Side-chain changes in an antibody Fv against nucleolin

The target is an RRM domain of nucleolin from Mesocricetus auratus.

Target sequence: FNLFIGNLNPNKSVAELKVAISEPFAKNDLAVVDVRTGTNRKFGYVDFESAEDLEKALELTGLKVFGNEIKLEKPKG

Starting Fv, numbered sequentially along each chain: VH: QVQLVQSGAEVKKPGASVKVSCKASGYTFIGYFIHWVRQAPGQGLEWMGRIDYFVGYPKYAPRLQDRVTMTRDTSTSTVYMELSSLRSEDTAVYYCARPSRGYRGMGYWGQGTTVTVSS VL: DVVMTQSPLSLPVTLGQPASISCKSSQSLVNIVGNNNLNWFQQRPGQSPRRLIYEASNRASGVPDRFSGSGSGTDFTLKISRVEAEDVGVYYCMQDLQLPPTFGQGTRLEIK

Predicted starting complex, target first:
Amino acid sequence: FNLFIGNLNPNKSVAELKVAISEPFAKNDLAVVDVRTGTNRKFGYVDFESAEDLEKALELTGLKVFGNEIKLEKPKG
Amino acid sequence: QVQLVQSGAEVKKPGASVKVSCKASGYTFIGYFIHWVRQAPGQGLEWMGRIDYFVGYPKYAPRLQDRVTMTRDTSTSTVYMELSSLRSEDTAVYYCARPSRGYRGMGYWGQGTTVTVSS
Amino acid sequence: DVVMTQSPLSLPVTLGQPASISCKSSQSLVNIVGNNNLNWFQQRPGQSPRRLIYEASNRASGVPDRFSGSGSGTDFTLKISRVEAEDVGVYYCMQDLQLPPTFGQGTRLEIK
Repeated sequence: FNLFIGNLNPNKSVAELKVAISEPFAKNDLAVVDVRTGTNRKFGYVDFESAEDLEKALELTGLKVFGNEIKLEKPKG
Repeated sequence: QVQLVQSGAEVKKPGASVKVSCKASGYTFIGYFIHWVRQAPGQGLEWMGRIDYFVGYPKYAPRLQDRVTMTRDTSTSTVYMELSSLRSEDTAVYYCARPSRGYRGMGYWGQGTTVTVSS
Repeated sequence: DVVMTQSPLSLPVTLGQPASISCKSSQSLVNIVGNNNLNWFQQRPGQSPRRLIYEASNRASGVPDRFSGSGSGTDFTLKISRVEAEDVGVYYCMQDLQLPPTFGQGTRLEIK
């Protein structure tokens, strides 16, 4: 159950991004199971507990991570 | 295999605090909410709250929010539940639980920690 | 809070006979993807709860197929097709659609 996340700050470490990405989801009762970033760290994928949580995450708007409003999309496939 | 191993039994006096630990093993990841549920002798199950590993962002049952604190230590894959100002009605078995991958709820449970509050 | 009501609260059963437990919620448990956020747990004497059923009708791993769940919306049923001695314990339903998650009162299953 993964979610594409765009517009990440590439100057932050993977560990910093995991925590910062997880916080807005945790506040909305959505636990982040894992975070994976692309090699340039401008985008990534977030795993959720369930399909229900993925669909709830897609309804969120205006989420910010290190000041950037992140893009949320279902991955192709 | 996922295991949730809790700290041992506690005997406390009214007014004291208790801190129960729950250590996860068997998986390399620590995402998920970890829930705490308690059960007084002969009674049903009462949800106390939950916390996630990455942020450590807790939410508590309103009845307990003034007395409960949940924390986590990512370096040891351990969550903690601390209950303060203990009363005799806090005598219970305290469980931690977490979801299985793919669905919500409480798919894995710790073995339970008996806390006895008596004069 | 979503109120979960179980019936019966005490269920004496003869070995080898079927058992049925009802759970009703005060509001629909259907989630955003169309599944029911209803779980069933078994608690044997002296043990931690064990999940039997998730999403109303799916058996958890390692749960014998004599356990089945059914129902939708607000009305749910756990069935045991043939009760065995090891099935003695208390059974709980729980909703996890919204915080706080809430449990039914429990149904104590005993062998007559």

Every structure and every effect on binding described here is computed rather than measured.

1. With leucine in place of heavy Gly31, tyrosine in place of both heavy Pro99 and heavy Arg104, and histidine in place of light Asn31, predicted binding is far weaker. Originally, Arg104 in CDR-H3 forms salt bridges with target Glu52 and Asp53, and light Asn31 hydrogen-bonds to that glutamate. The candidate cannot be placed reliably, perhaps because it no longer complements this acidic helix.

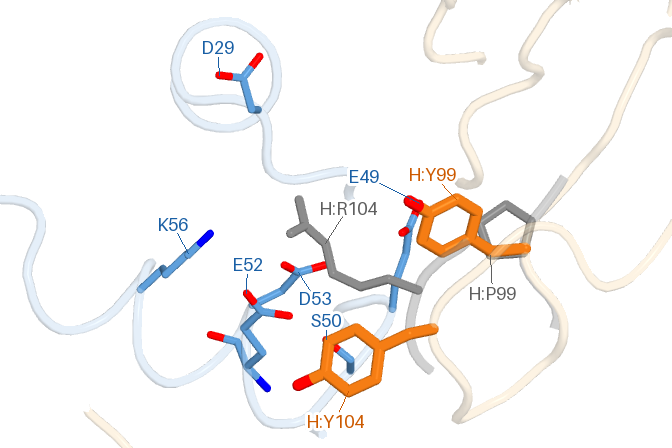
Tyrosines at heavy 104 and 99 are overlaid on the earlier pose near target Glu49, Glu52 and Asp53, with old side chains gray, new ones orange and target residues blue. Here and below, any dashes link polar atoms that lie close in one sampled model; the description keeps to bonds found in a majority of the models.

2. Carrying phenylalanine in place of heavy Tyr32, tyrosine for heavy Arg50, arginine for light Asn31 and proline for light Val33, this candidate is predicted to fall far below the working design, still the starting Fv. No dependable complex emerges. Tyrosine cannot replace the salt bridge from heavy Arg50 to target Asp29, and the CDR-L1 changes may disturb contacts with target Glu52 and Glu55.

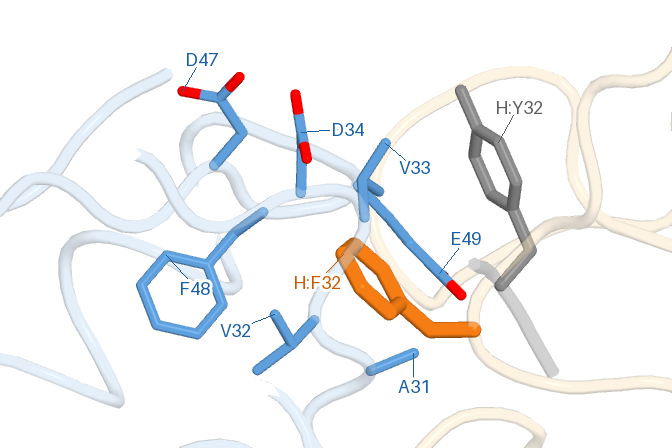
Phenylalanine at heavy 32 is overlaid on the earlier pose near target Val33 and Glu49.

3. Next come arginine in place of heavy Phe33, histidine for heavy Phe54 and isoleucine for heavy Gly102. Predicted call: much weaker binding. In the working design, heavy Phe33 lies against the target's Asp29–Ala31 loop, heavy Phe54 meets target Lys18, Ser22 and Val32, and the glycine makes a backbone hydrogen bond with target Glu49. The new placement is uncertain, so lost aromatic packing and crowding are only plausible causes.

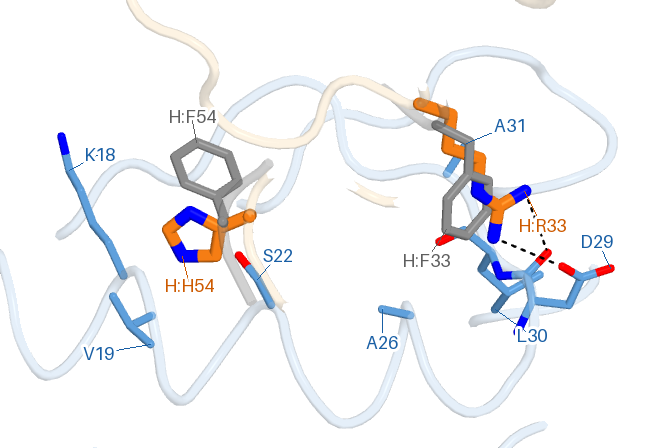
Arginine at heavy 33 and histidine at heavy 54 appear with target Lys18, Ser22, Asp29 and Leu30.

4. There is reason to expect much weaker binding with phenylalanine in place of heavy Tyr32, arginine for heavy Phe33 and histidine for heavy Lys59. The lysine, in CDR-H2, pairs with target Asp29 and hydrogen-bonds to the backbone of target Lys27. A shorter, mostly neutral histidine probably cannot do both, though no trustworthy structure is available to check.

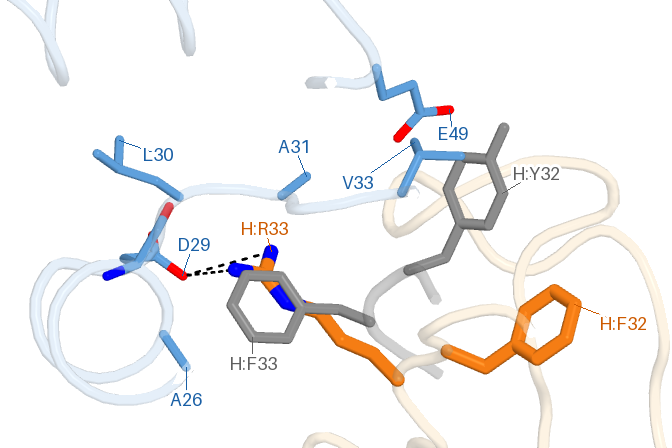
Arginine at heavy 33 and phenylalanine at heavy 32 appear with target Asp29, Ala31 and Glu49.

5. Following a switch to valine in place of heavy Phe33, leucine for heavy Pro99 and histidine for heavy Arg104, modelled binding is far weaker. The original residues touch the target's Asp29 loop, Glu49 and the Glu52–Asp53 pair, respectively. The complex is now unresolved, and losing a ring and a positive charge together could be why.

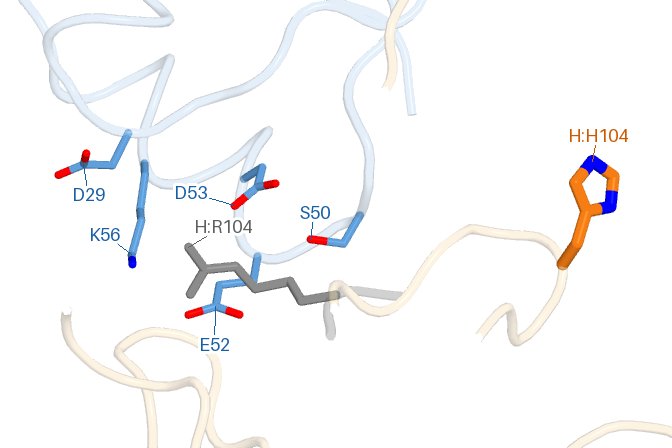
Histidine at heavy 104 is overlaid on the earlier pose near target Glu52, Asp53 and Lys56.

6. With asparagine in place of heavy Phe33, phenylalanine for heavy Asp52 and glutamine for heavy Lys59, the binder is predicted to trail the working design by a wide margin. It finds no convincing orientation. Glutamine gives up the charge pairing with target Asp29, asparagine offers that loop less surface, and the new ring may crowd target Ala26, which the aspartate only grazes.

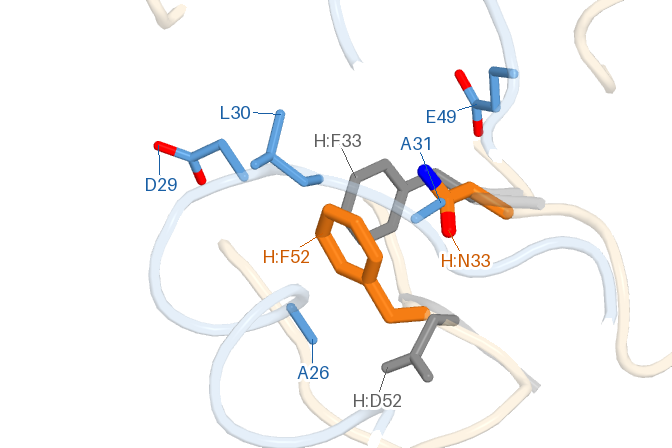
Asparagine at heavy 33 and phenylalanine at heavy 52 are overlaid on the earlier pose near target Ala26 and Asp29.

7. Now take valine in place of heavy Phe33 and histidine in place of heavy Val55. Predicted call: weaker binding. Histidine keeps contact with target Ser22 and Glu23, adds a hydrogen bond to the serine and reaches target Ala26. Valine loses hold of the target's Asp29 loop, and heavy Tyr32 also loses its packing. These losses seem to outweigh the gains, which include new contacts from heavy Ile30 and Gly31.

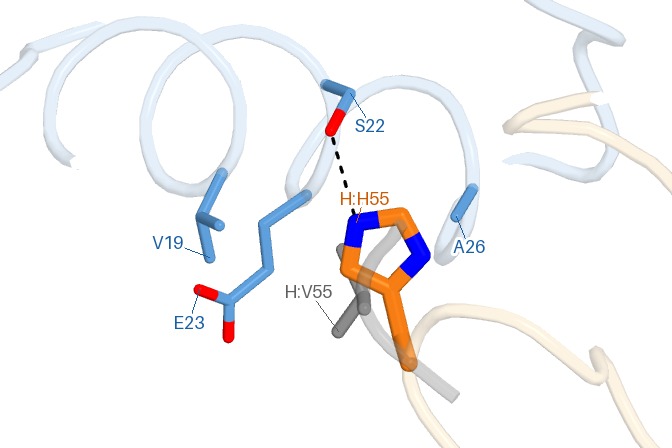
Histidine at heavy 55 appears with target Ser22, Glu23 and Ala26.

8. There is reason to expect that methionine in place of heavy Gly31, leucine for light Ile32 and serine for light Leu99 make binding stronger. Methionine supplies a nonpolar side chain against target Val32, leucine trades target Glu52 for Lys56 while keeping Glu55 and Glu59, and serine hydrogen-bonds to target Asp29. Nearby, heavy Tyr32 gains a hydrogen bond to target Glu49 as heavy Phe33 loses one. Any of the changes could be responsible, and all three enter the working design.

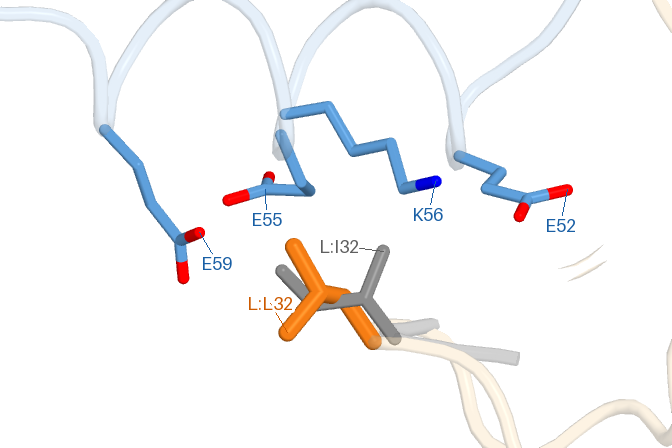
Leucine at light 32 appears with target Glu52, Glu55, Lys56 and Glu59.

9. Following a move to leucine in place of heavy Val55, threonine for heavy Lys59 and phenylalanine for both heavy Tyr57 and Tyr103, computed binding is far weaker. Beforehand, the three CDR-H2 residues line the target from Ser22 to Asp29, and heavy Tyr103 touches that aspartate. The candidate's geometry is unreliable, but the missing lysine salt bridge is a reasonable suspect.

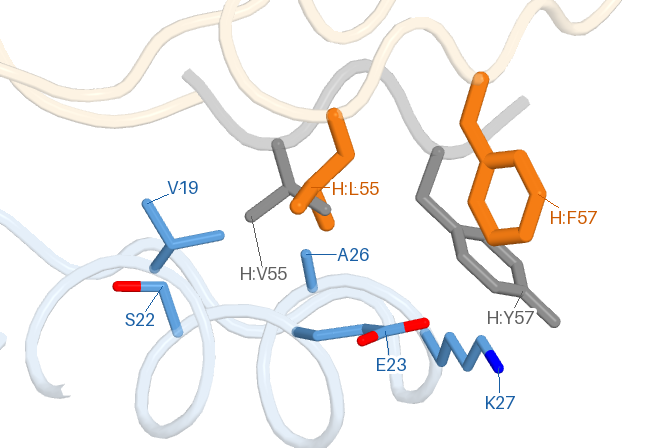
Leucine at heavy 55 and phenylalanine at heavy 57 appear with target Ser22, Ala26 and Lys27.

10. With tyrosine in place of heavy Phe33, alanine for heavy Gly102 and threonine for light Ser99, the candidate is predicted to underperform the working design severely. Each change adds just a hydroxyl or methyl group, yet no clear binding mode remains. Space may be tight around target Asp29, which the phenylalanine and serine contact, or target Glu49, which bonds to the glycine backbone.

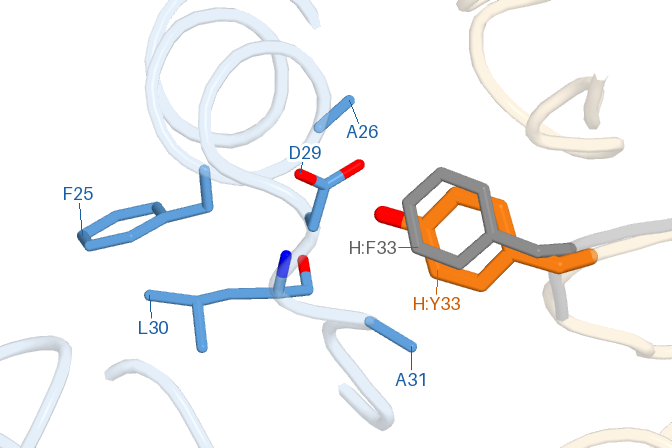
Tyrosine at heavy 33 is overlaid on the earlier pose near target Ala26, Asp29 and Leu30.

11. Consider proline in place of heavy Phe29, leucine for heavy Phe54, asparagine for heavy Pro99 and valine for light Ala60. Predicted call: stronger binding. Proline makes a new contact with target Val33, while neighbouring heavy Ile30 gains a backbone hydrogen bond to it and rests against target Val32 and Asp34. This strand pairing may outweigh lost hydrogen bonds to target Glu49 and Asp29. Leucine retains only target Val19, asparagine brushes the surface, and the light-chain valine makes no lasting contact. All four are carried forward, their separate effects unknown.

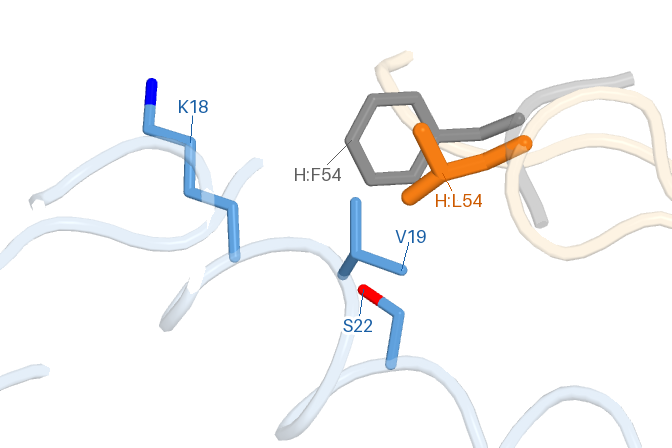
Leucine at heavy 54 appears with target Lys18, Val19 and Ser22.

12. Histidine in place of heavy Ser100 and lysine in place of heavy Tyr103 are expected to make binding much weaker. Neither original residue engages the target firmly in the working design, and both replacements merely skim target Glu49. Heavy Met31 loses contact with target Ser22, but the contacts do not explain so large a drop.

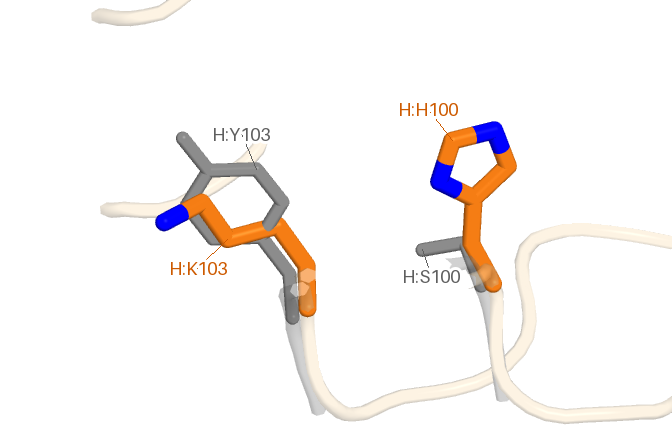
Lysine at heavy 103 and histidine at heavy 100 are shown, with no target residue close enough to draw.

13. Following the introduction of serine in place of heavy Pro29, glycine for heavy Met31, aspartate for heavy Asn99 and lysine for light Ser99, predicted binding is far weaker. Methionine by now nestles among target Ser22, Phe25, Ala26 and Val32, whereas glycine offers only a backbone bond. Serine loses target Val33, as does the heavy Ile30 backbone, and aspartate sits near the like charge of target Glu49. Lysine's contact with target Asp29 apparently cannot compensate.

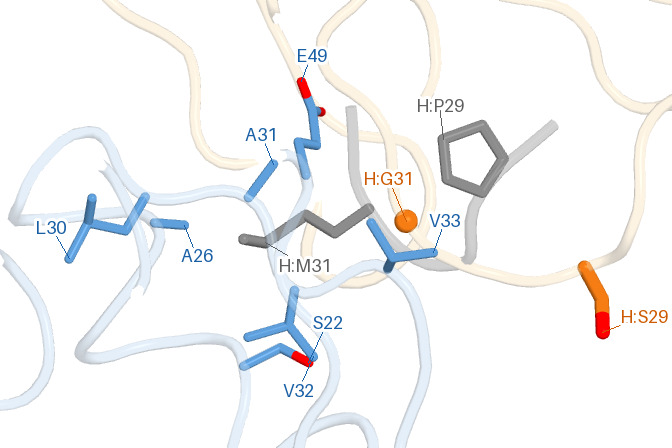
Glycine at heavy 31 and serine at heavy 29 appear with target Ser22, Ala26, Val32 and Val33.

14. With threonine in place of heavy Val55, lysine for heavy Arg101 and histidine for light Leu32, the binder is predicted to lag far behind the working design. Valine lies along target Ser22, Glu23 and Ala26, leucine along target Glu55, Lys56 and Glu59, and arginine hardly participates. The new arrangement is doubtful, but both helix faces may prefer nonpolar partners despite their charges.

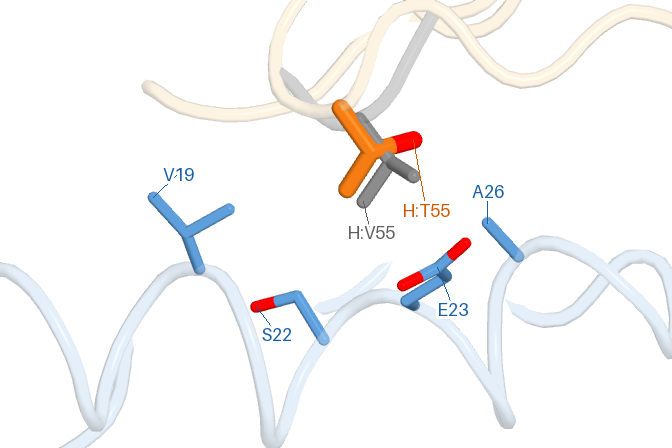
Threonine at heavy 55 appears with target Ser22, Glu23 and Ala26.

15. This candidate has leucine in place of light Val33 and valine in place of light Leu97. Predicted call: stronger binding. The longer leucine keeps target Ala51 and Glu52 and adds Glu55, while light 97 preserves its backbone hydrogen bond to target Lys56. Fuller coverage of the helix is a possible reason, although neither change is tested alone. Both join the working design.

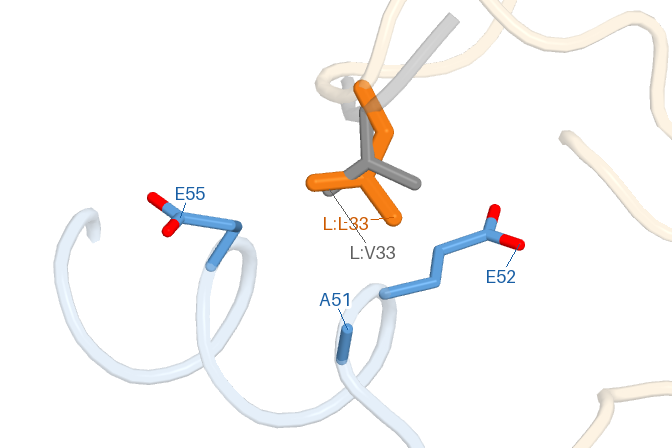
Leucine at light 33 appears with target Ala51, Glu52 and Glu55.

16. There is reason to expect far weaker binding from tyrosine in place of heavy Phe33, isoleucine for heavy Lys59, lysine for heavy Ser100 and glutamine for light Leu32. The Fv docks differently. Tyrosine hydrogen-bonds to target Glu23 instead of covering the Asp29 loop, glutamine moves to target Asn28, Leu60 and Thr61, and the other two make no stable contact. The new polar bonds seem a poor trade for the original packing and the Asp29 salt bridge.

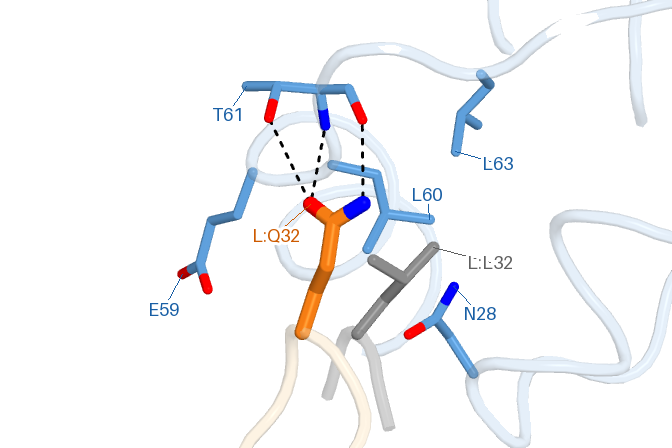
Glutamine at light 32 appears near target Asn28, Leu60 and Thr61, with the old binder overlaid on the new pose.

17. Following a swap to arginine in place of heavy Asp52, leucine for heavy Val55 and glutamine for heavy Tyr57, modelled binding is much weaker. Aspartate and valine both sit against target Ala26, and tyrosine against target Lys27. The larger residues at heavy 52 and 55 may overfill this spot, though the complex is too uncertain to confirm it.

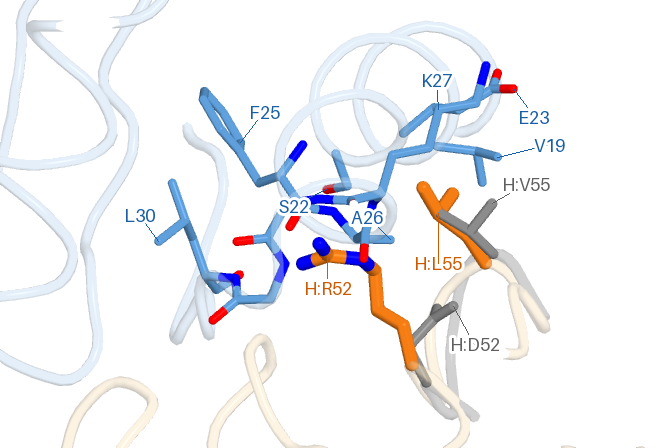
Leucine at heavy 55 and arginine at heavy 52 are overlaid on the earlier pose near target Ser22, Ala26 and Asp29.

18. With serine in place of both heavy Pro29 and Met31, arginine for heavy Gly102 and valine for light Leu33, the candidate is predicted to fall far short of the working design. Most contacts at these positions survive, even the light-chain contact with target Glu55, and heavy Arg98 gains a salt bridge to target Glu49. Serine at heavy 31, however, keeps only the backbone bond to target Val32, so lost methionine packing is a likely contributor.

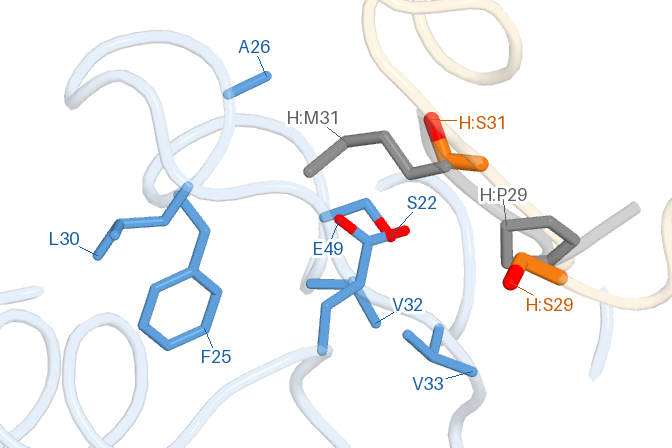
Serines at heavy 31 and 29 appear with target Ser22, Phe25, Val32 and Val33.

The best design overall is candidate 15, predicted to bind far better than the start. It carries heavy Pro29, Met31, Leu54 and Asn99, and light Leu32, Leu33, Val60, Val97 and Ser99.

Final sequence: VH: QVQLVQSGAEVKKPGASVKVSCKASGYTPIMYFIHWVRQAPGQGLEWMGRIDYLVGYPKYAPRLQDRVTMTRDTSTSTVYMELSSLRSEDTAVYYCARNSRGYRGMGYWGQGTTVTVSS VL: DVVMTQSPLSLPVTLGQPASISCKSSQSLVNLLGNNNLNWFQQRPGQSPRRLIYEASNRVSGVPDRFSGSGSGTDFTLKISRVEAEDVGVYYCMQDVQSPPTFGQGTRLEIK

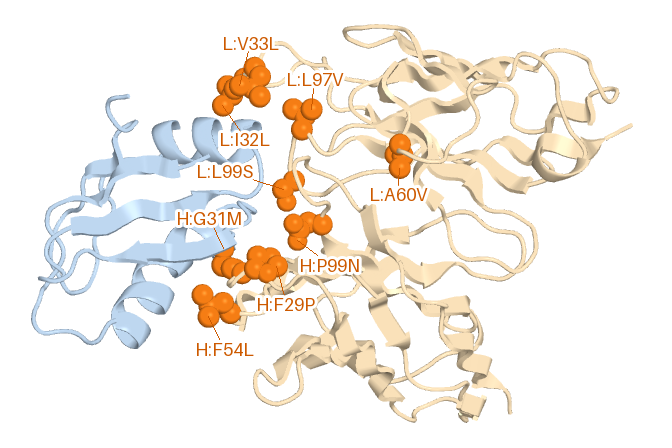
The whole final complex shows the target in pale blue and the binder in pale orange, with side chains that differ from the start as orange spheres.

For this target, the predictions favor nonpolar packing flanked by partners for its acidic residues. Heavy Pro29, Ile30 and Met31 cover target Val32 to Val35, pairing with its backbone while methionine reaches the adjacent helix. Heavy Phe33 covers the target's Asp29 loop, and aliphatic side chains at heavy 55 and light 32 and 33 suit the helix faces. Positive charges are favored at heavy 50 and 59 for target Asp29 and at heavy 104 for target Asp53, with the amides of light Asn31 and Asn37 bonding to target Glu52.

The predictions argue against replacing heavy Phe33, Val55 or Gly102, shrinking heavy Met31, removing those positive charges or making light 32 polar. Because every candidate combines changes, these preferences are inferred from recurring patterns, most consistently at heavy 33.